# Substitutions in a nanobody against TsaE

The target was the bacterial tRNA threonylcarbamoyladenosine biosynthesis protein TsaE.

Target sequence: MKTDGADLVFTTGSEEETFELAKNLGQSLGGDEVILLIGELGAGKTLMVGGLAAGLGVSDQTYVCSPSFTLLNIYQGRVLLYHLDLYRLGEAQEIADLGLEDLLGSGVVAIEWAEKLPFEIKGVKVIKIFIEVIGDKERRIKISGLEPGVGFFSSQNNNRKRRARNEGRKESD

Starting nanobody, numbered sequentially along the chain: QVQLQESGGGLVQAGGSLRLSCAASGSGVNIAIITWYRQAPGKQREWVATMIGDILADYASSVEGRFTLSRDNAKNTVYLQMNSLKPEDTAVYYCNLLFRGRHYWGQGTQVTVSS

Structure prediction before any mutation:
């Protein structure tokens, strides 16, 4: 049972529903998130990136396709959308050599086959999307990383909770 | 700037129904992701349900089958239809909008279910 809504589960019954889920997710983004797309070949990862692009305001004249050969496509919406596909990279060193950290914070970064990453993404908001094929056009989609911060619900949590943790300050926020 | 206003709370007998509204206003606002939470006195906040898009919703197991999300895009409003209400549904209900990287909250609406 979910207790705080951190992991959300949806079932979509068509490609249109999957696209629209991703479009609404794209509208929710601020412009510095990393979106990790995880699912088998043909699950709909690239379709979801198309939805994210639409939600970020990328022109509907723009064709979103998998960058499996180019490794990186860039789309312009109200913020930049960096679209990476790790499918053809075989070694952890090849992935590390992409310089992915240089993209963080300068736009939304959507990564297909993100389970191939050899490191955790830190310092930015990470949203994970797991796409499971459950039928011909049907998908179960689990999304994590959308929950609000803890401060708004701290009426039982002491909201003066800590000056005592002055272990240094956060760089931004 | 974006603002949310909840309404529709009140006192109802067990087995009754209420419909809560969460109306979003502000320049350029779109209802991207709406979540309802509730908080009873002395208890932690509890996730109730999340809606993404027009028809996709996920519900806490304690309310699934009794509560239903819907929306009216022309009014930028999400509704929480609450049927077969139980005393344990008594709480202040809050809506949350996640839009363009920010979480917006309403002030809450009280729901009280008497036995």

All structures and binding outcomes described here were computed by a predictive model, and none was measured.

## Trial 1: D58W + H103L

In the binder's CDR2, D58 formed a salt bridge with target K2, hydrogen-bonded to the V9 backbone and lay against V9 and F10. In CDR3, H103 rested on target P148. With D58W + H103L, the nanobody was predicted to bind far worse, so the starting design remained the incumbent. No reliable pose emerged, and the loss could not be assigned to either substitution alone.

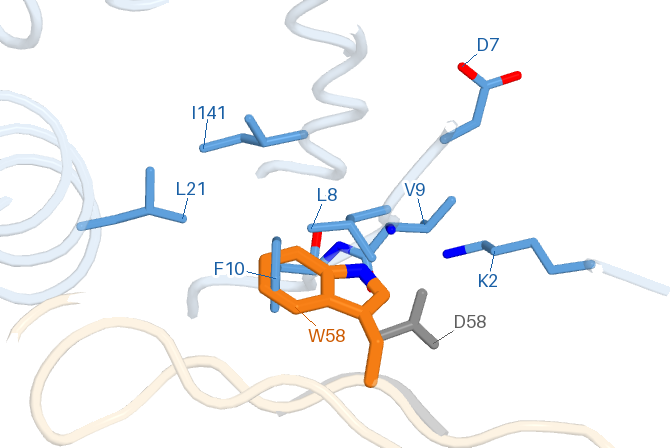
D58W overlaid on the earlier pose, with the old side chain gray, the new one orange and target residues, including K2, V9 and F10, blue. The close-ups each come from a single predicted structure, whose polar contacts are dashed; some don't hold up in repeat predictions, and the text doesn't count them.

## Trial 2: L98N

L98N replaced a CDR3 leucine that sat against target S28 and L146. It was predicted to impair binding severely and was dropped. The variant had no dependable placement, but a polar amide was probably a poor partner for the target's nonpolar L146.

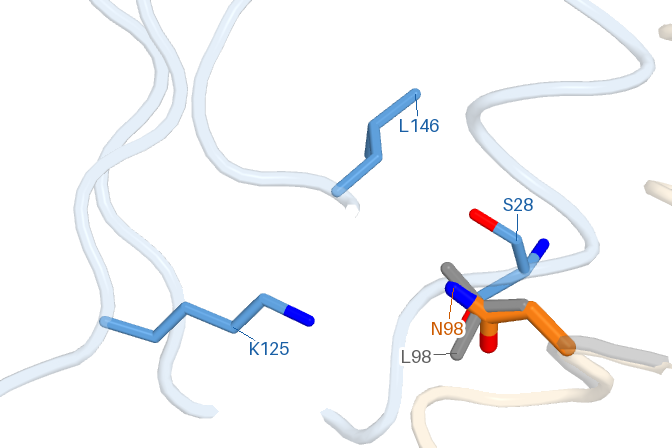
L98N overlaid on the earlier pose, near target S28, K125 and L146.

## Trial 3: N30P + L98V

Binder N30, in CDR1, hydrogen-bonded to target Q27, while L98 met target S28 and L146. The N30P + L98V variant was predicted to bind far more weakly than the incumbent. Its pose was uncertain. Proline lacks asparagine's amide and valine has less reach than leucine, so either could have been responsible.

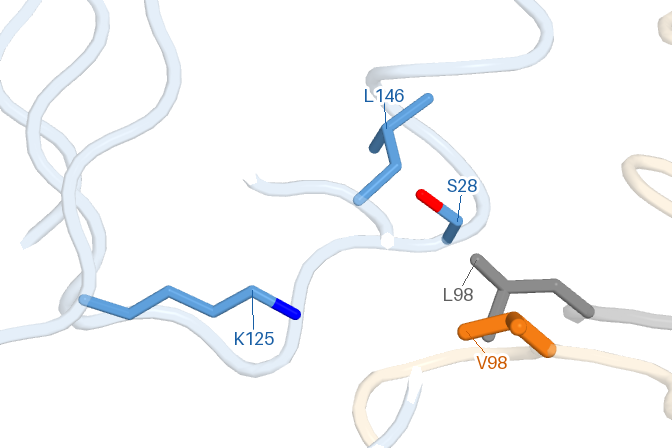
L98V beside target S28, K125 and L146.

## Trial 4: I34L

I34L changed a CDR1 residue that had no consistent contact with the target. The variant was predicted to bind better and became the incumbent. L34 made no lasting contact either, so contacts did not explain the gain. Moving the side chain's branch point may have altered how the nanobody supported its loops.

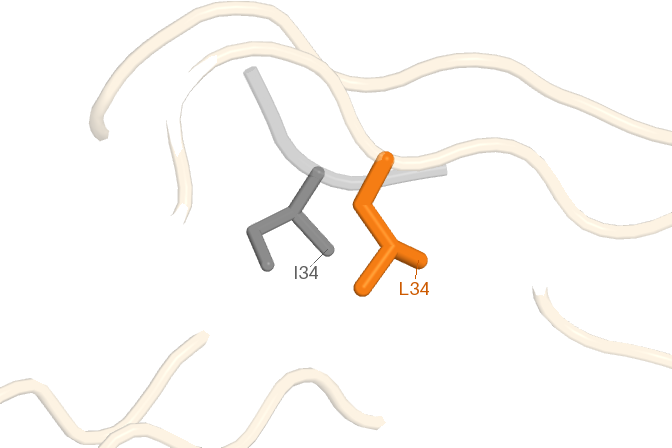
I34L, with no target residue near enough to be drawn.

## Trial 5: I52T + G101K

I52, in CDR2, nestled against target F10, L21 and N24, and G101, in CDR3, shared a backbone hydrogen bond with target S28. Together, I52T + G101K were predicted to impair binding greatly, and neither was kept. No clear binding mode remained. Threonine may have weakened a hydrophobic contact, or lysine may have crowded the loop.

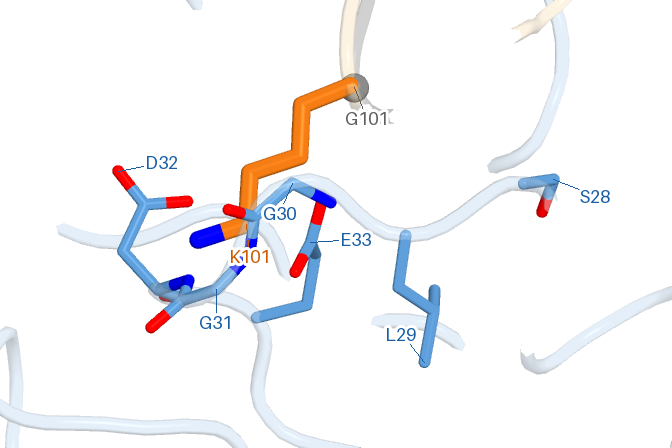
G101K overlaid on the earlier pose, along target residues S28 to E33.

## Trial 6: G101L

G101L changed only the glycine whose backbone bonded to target S28. This design was predicted to bind far worse than the incumbent and could not be placed reliably. Glycine fits tight spaces and adopts backbone angles that other residues resist, and the loop plausibly needed one of those properties.

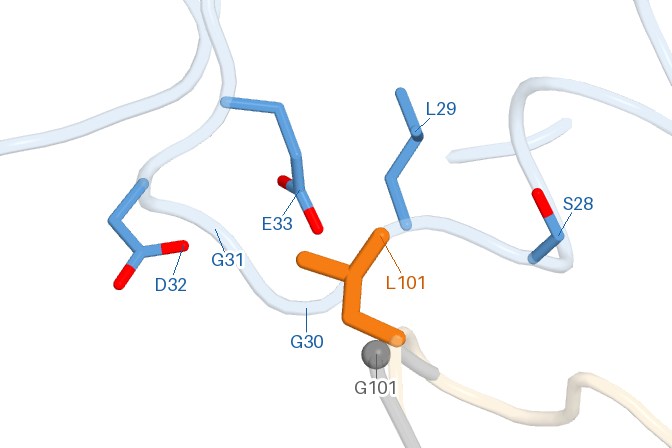
G101L overlaid on the earlier pose, along target residues S28 to E33.

## Trial 7: L56Q + F99L

L56, in CDR2, lay against target F10, T12 and L21, whereas F99, in CDR3, only grazed target Q27 and S28. With L56Q + F99L, the nanobody was predicted to bind more tightly, and both substitutions joined I34L in the incumbent.

Q56 just brushed target V9 and F10, and L99 stayed marginal. The binder shifted, however, bringing its I55 onto target F10 and L21 and its A57 onto F10. Binder D58 lost its K2 salt bridge and F10 contact, and now bonded to the V9 backbone through its own backbone. The rearranged hydrophobic packing may have outweighed those losses, though neither substitution could be credited alone.

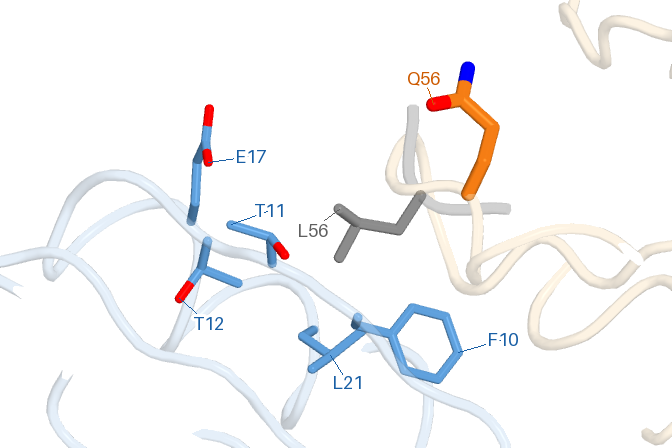
L56Q near target F10, T12, E17 and L21.

## Trial 8: A32N

A32N enlarged a CDR1 alanine that sat against Q27 and S28 on a target helix. The variant was predicted to bind much more weakly and was set aside. Yet N32 touched and hydrogen-bonded to target N24 and Q27, and binder H103 gained contacts with target L146 and E147. Binder R100 also came close to the similarly charged target R78. That repulsion, or the cost of fitting a larger residue against the helix, may have outweighed the added bonds.

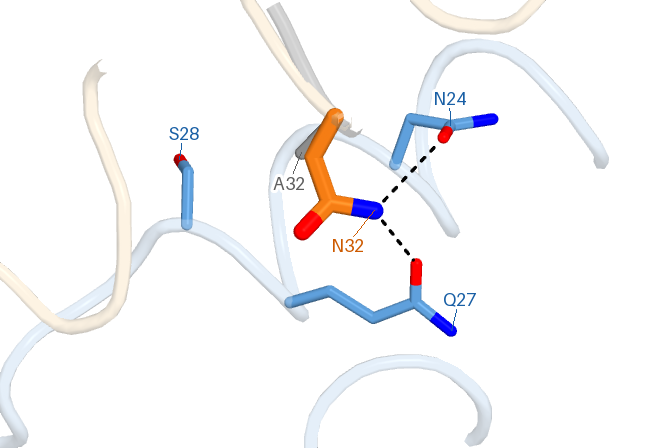
A32N beside target N24, Q27 and S28.

## Trial 9: L99T

Binder L99 made only glancing contact with target Q27 and S28. L99T was predicted to impair binding sharply, so leucine stayed. T99 was equally peripheral, but the pose moved. Binder I55 left target F10 and L21, and A57 left F10, while Q56 settled on both and D58 regained its earlier bond to the V9 backbone. A larger hydrophobic residue at 99 may have helped indirectly, by supporting CDR3.

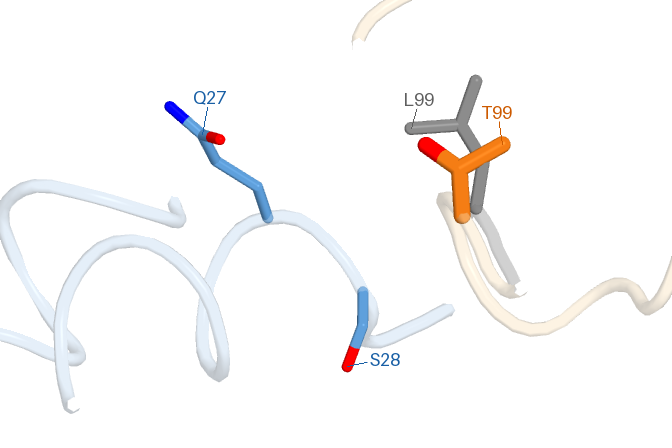
L99T near target Q27 and S28, with the old binder overlaid on the new pose.

## Trial 10: H103Y

H103Y exchanged the CDR3 histidine resting on target P148 for a larger ring. The variant was predicted to bind about as well as the incumbent, which was retained. In a shifted pose, Y103 hydrogen-bonded to target K125 and the backbones of L146 and E147, and lay against L146, E147, P148 and F152. The position evidently had room for tyrosine, but the contacts did not explain why nothing was gained.

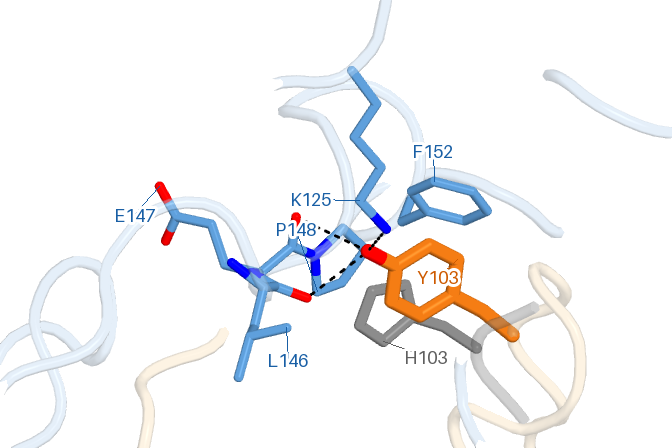
H103Y among target K125, L146, E147, P148 and F152.

## Trial 11: A32L

A32L put a longer nonpolar side chain where the binder's alanine met target Q27 and S28. This nanobody was predicted to bind far worse than the incumbent, and no trustworthy pose was found. Since polar asparagine and nonpolar leucine both fared badly, size was the likelier problem.

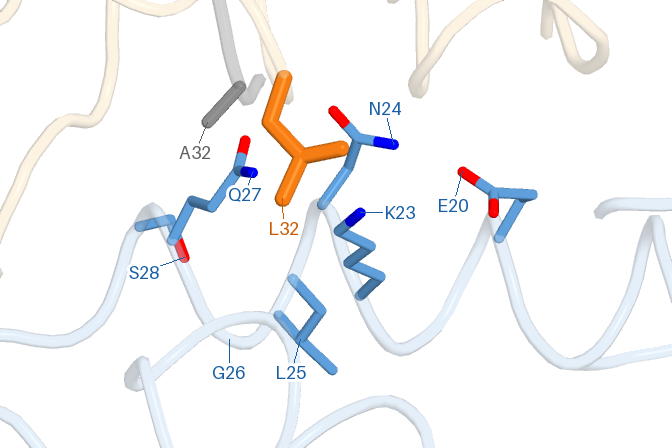
A32L overlaid on the earlier pose, near target residues including N24, Q27 and S28.

## Trial 12: N96M

N96, at the base of CDR3, lightly touched target P148. N96M was predicted to impair binding heavily and was not carried forward. M96 still only skimmed P148, while the binder moved and its H103 and W105 both lost their packing on that proline. The longer side chain may have dislodged these rings.

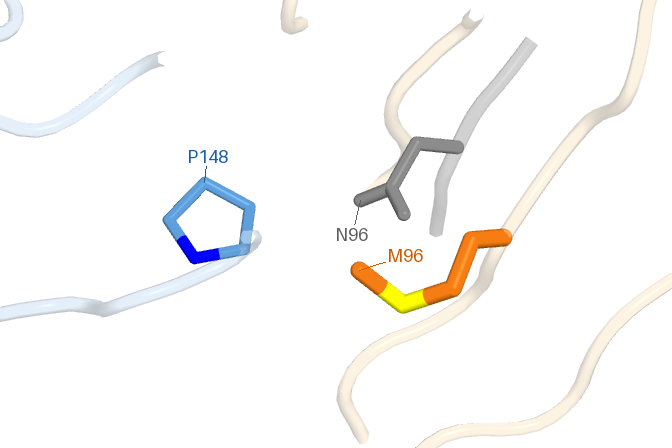
N96M beside target P148.

## Trial 13: D58T

In the incumbent, D58 lay against target V9, and their backbones were hydrogen-bonded. The D58T variant was predicted to bind far more weakly, so aspartate was kept. T58 contacted target L8 and F10 and bonded to the V9 backbone. As the pose shifted, binder Q56 moved onto F10, I55 and A57 came off it, and I55 also left target L21. Losing that packing, as with L99T, was a plausible cause.

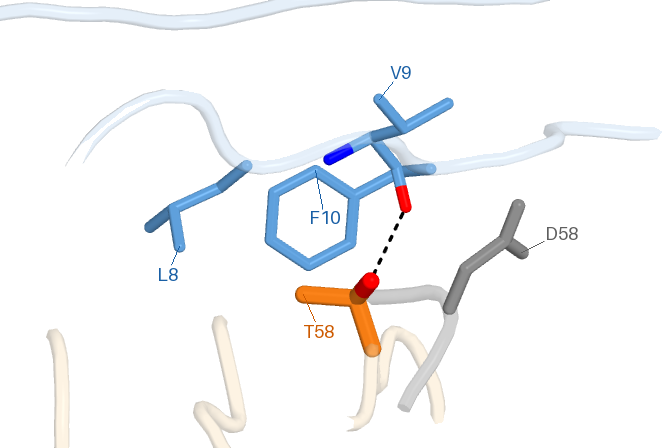
D58T beside target L8, V9 and F10.

## Trial 14: D58F

D58F placed an aromatic ring at the binder position paired with target V9. It was predicted to impair binding drastically, leaving the incumbent unchanged. No settled pose emerged. Taken with D58T and the variant containing D58W, this suggested that bulky or β-branched residues fitted poorly beside the target strand.

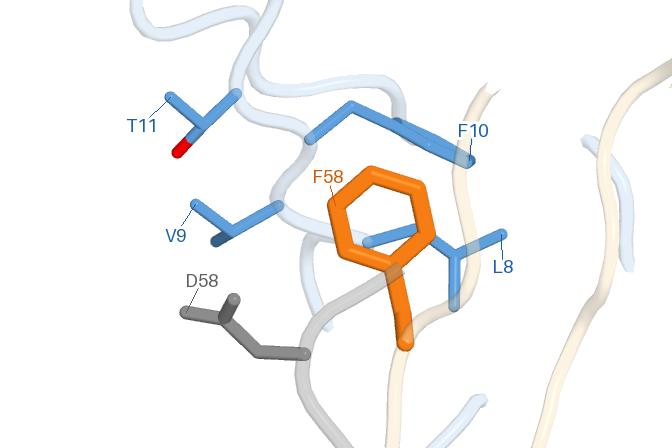
D58F overlaid on the earlier pose, along target L8, V9, F10 and T11.

## Trial 15: G101Y

G101Y added a ring to the CDR3 residue that bonded to the backbone of target S28. The result was predicted to bind much worse than the incumbent, with its position on the target unresolved. Every variant lacking this glycine had now fared badly, consistent with a need for its small size or flexibility.

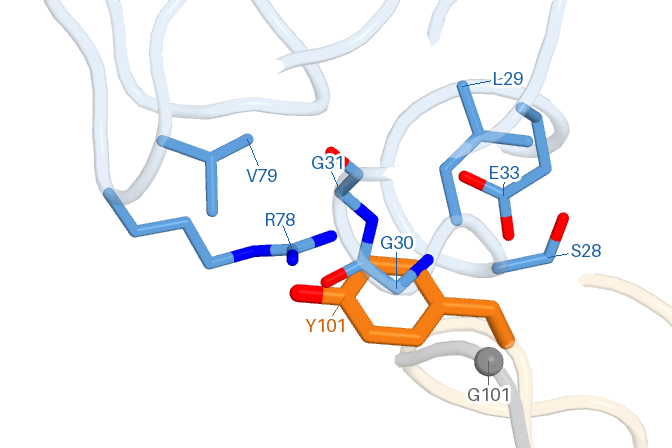
G101Y overlaid on the earlier pose, near target residues including S28, G30, E33 and R78.

## Trial 16: T50S + R100L

T50, in CDR2, touched target L8. R100, in CDR3, made backbone hydrogen bonds with target Q27 and S28 and leaned on R78. With T50S + R100L, the nanobody was predicted to bind worse, and the incumbent stood. S50 and L100 preserved all those interactions, so contacts neither explained the decline nor showed which substitution caused it.

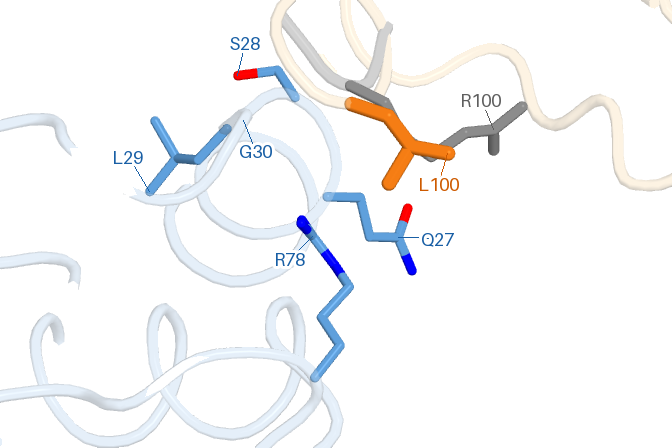
R100L near target residues including Q27, S28 and R78.

## The final design

The best design carried I34L + L56Q + F99L. It had a well-defined modelled interface and was predicted to bind far better than the start.

Final sequence: QVQLQESGGGLVQAGGSLRLSCAASGSGVNIAILTWYRQAPGKQREWVATMIGDIQADYASSVEGRFTLSRDNAKNTVYLQMNSLKPEDTAVYYCNLLLRGRHYWGQGTQVTVSS

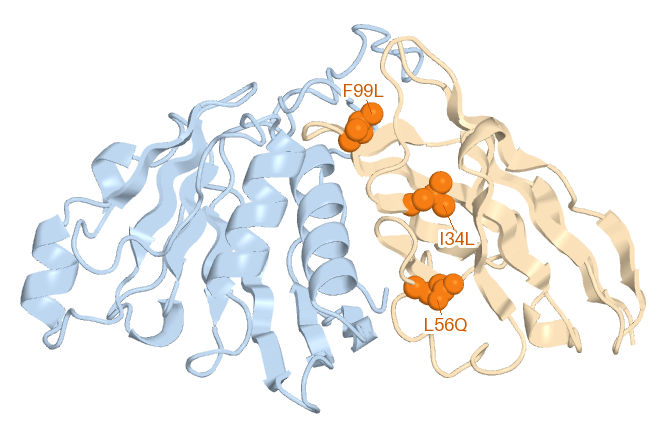
The final complex, with the target pale blue, the binder pale orange and the I34L, L56Q and F99L side chains as orange spheres.

## What TsaE wanted from a binder

The predictions favored hydrophobic cover for target L8, F10 and L21, supplied by binder I52, I55 and A57, with W47 and T50 also on L8. Aspartate was the best residue tried at 58, pairing with the V9 backbone even without its salt bridge.

Along the target helix bearing Q27 and S28, the favored design had a hydrogen-bonding N30, a small A32, nonpolar I33 and L98, and backbone bonds from R100 and G101. Target P148 was covered by the rings of binder W105 and H103, where tyrosine served about equally well. Binder L34 and the Q56 and L99 pair were favored despite making little or no contact.

The predictions argued against enlarging binder positions 32 or 101, putting bulky or β-branched residues at 58, methionine at 96, or small polar residues at 98 or 99. They favored preserving the overall fit, and extra hydrogen bonds alone did not improve predicted binding.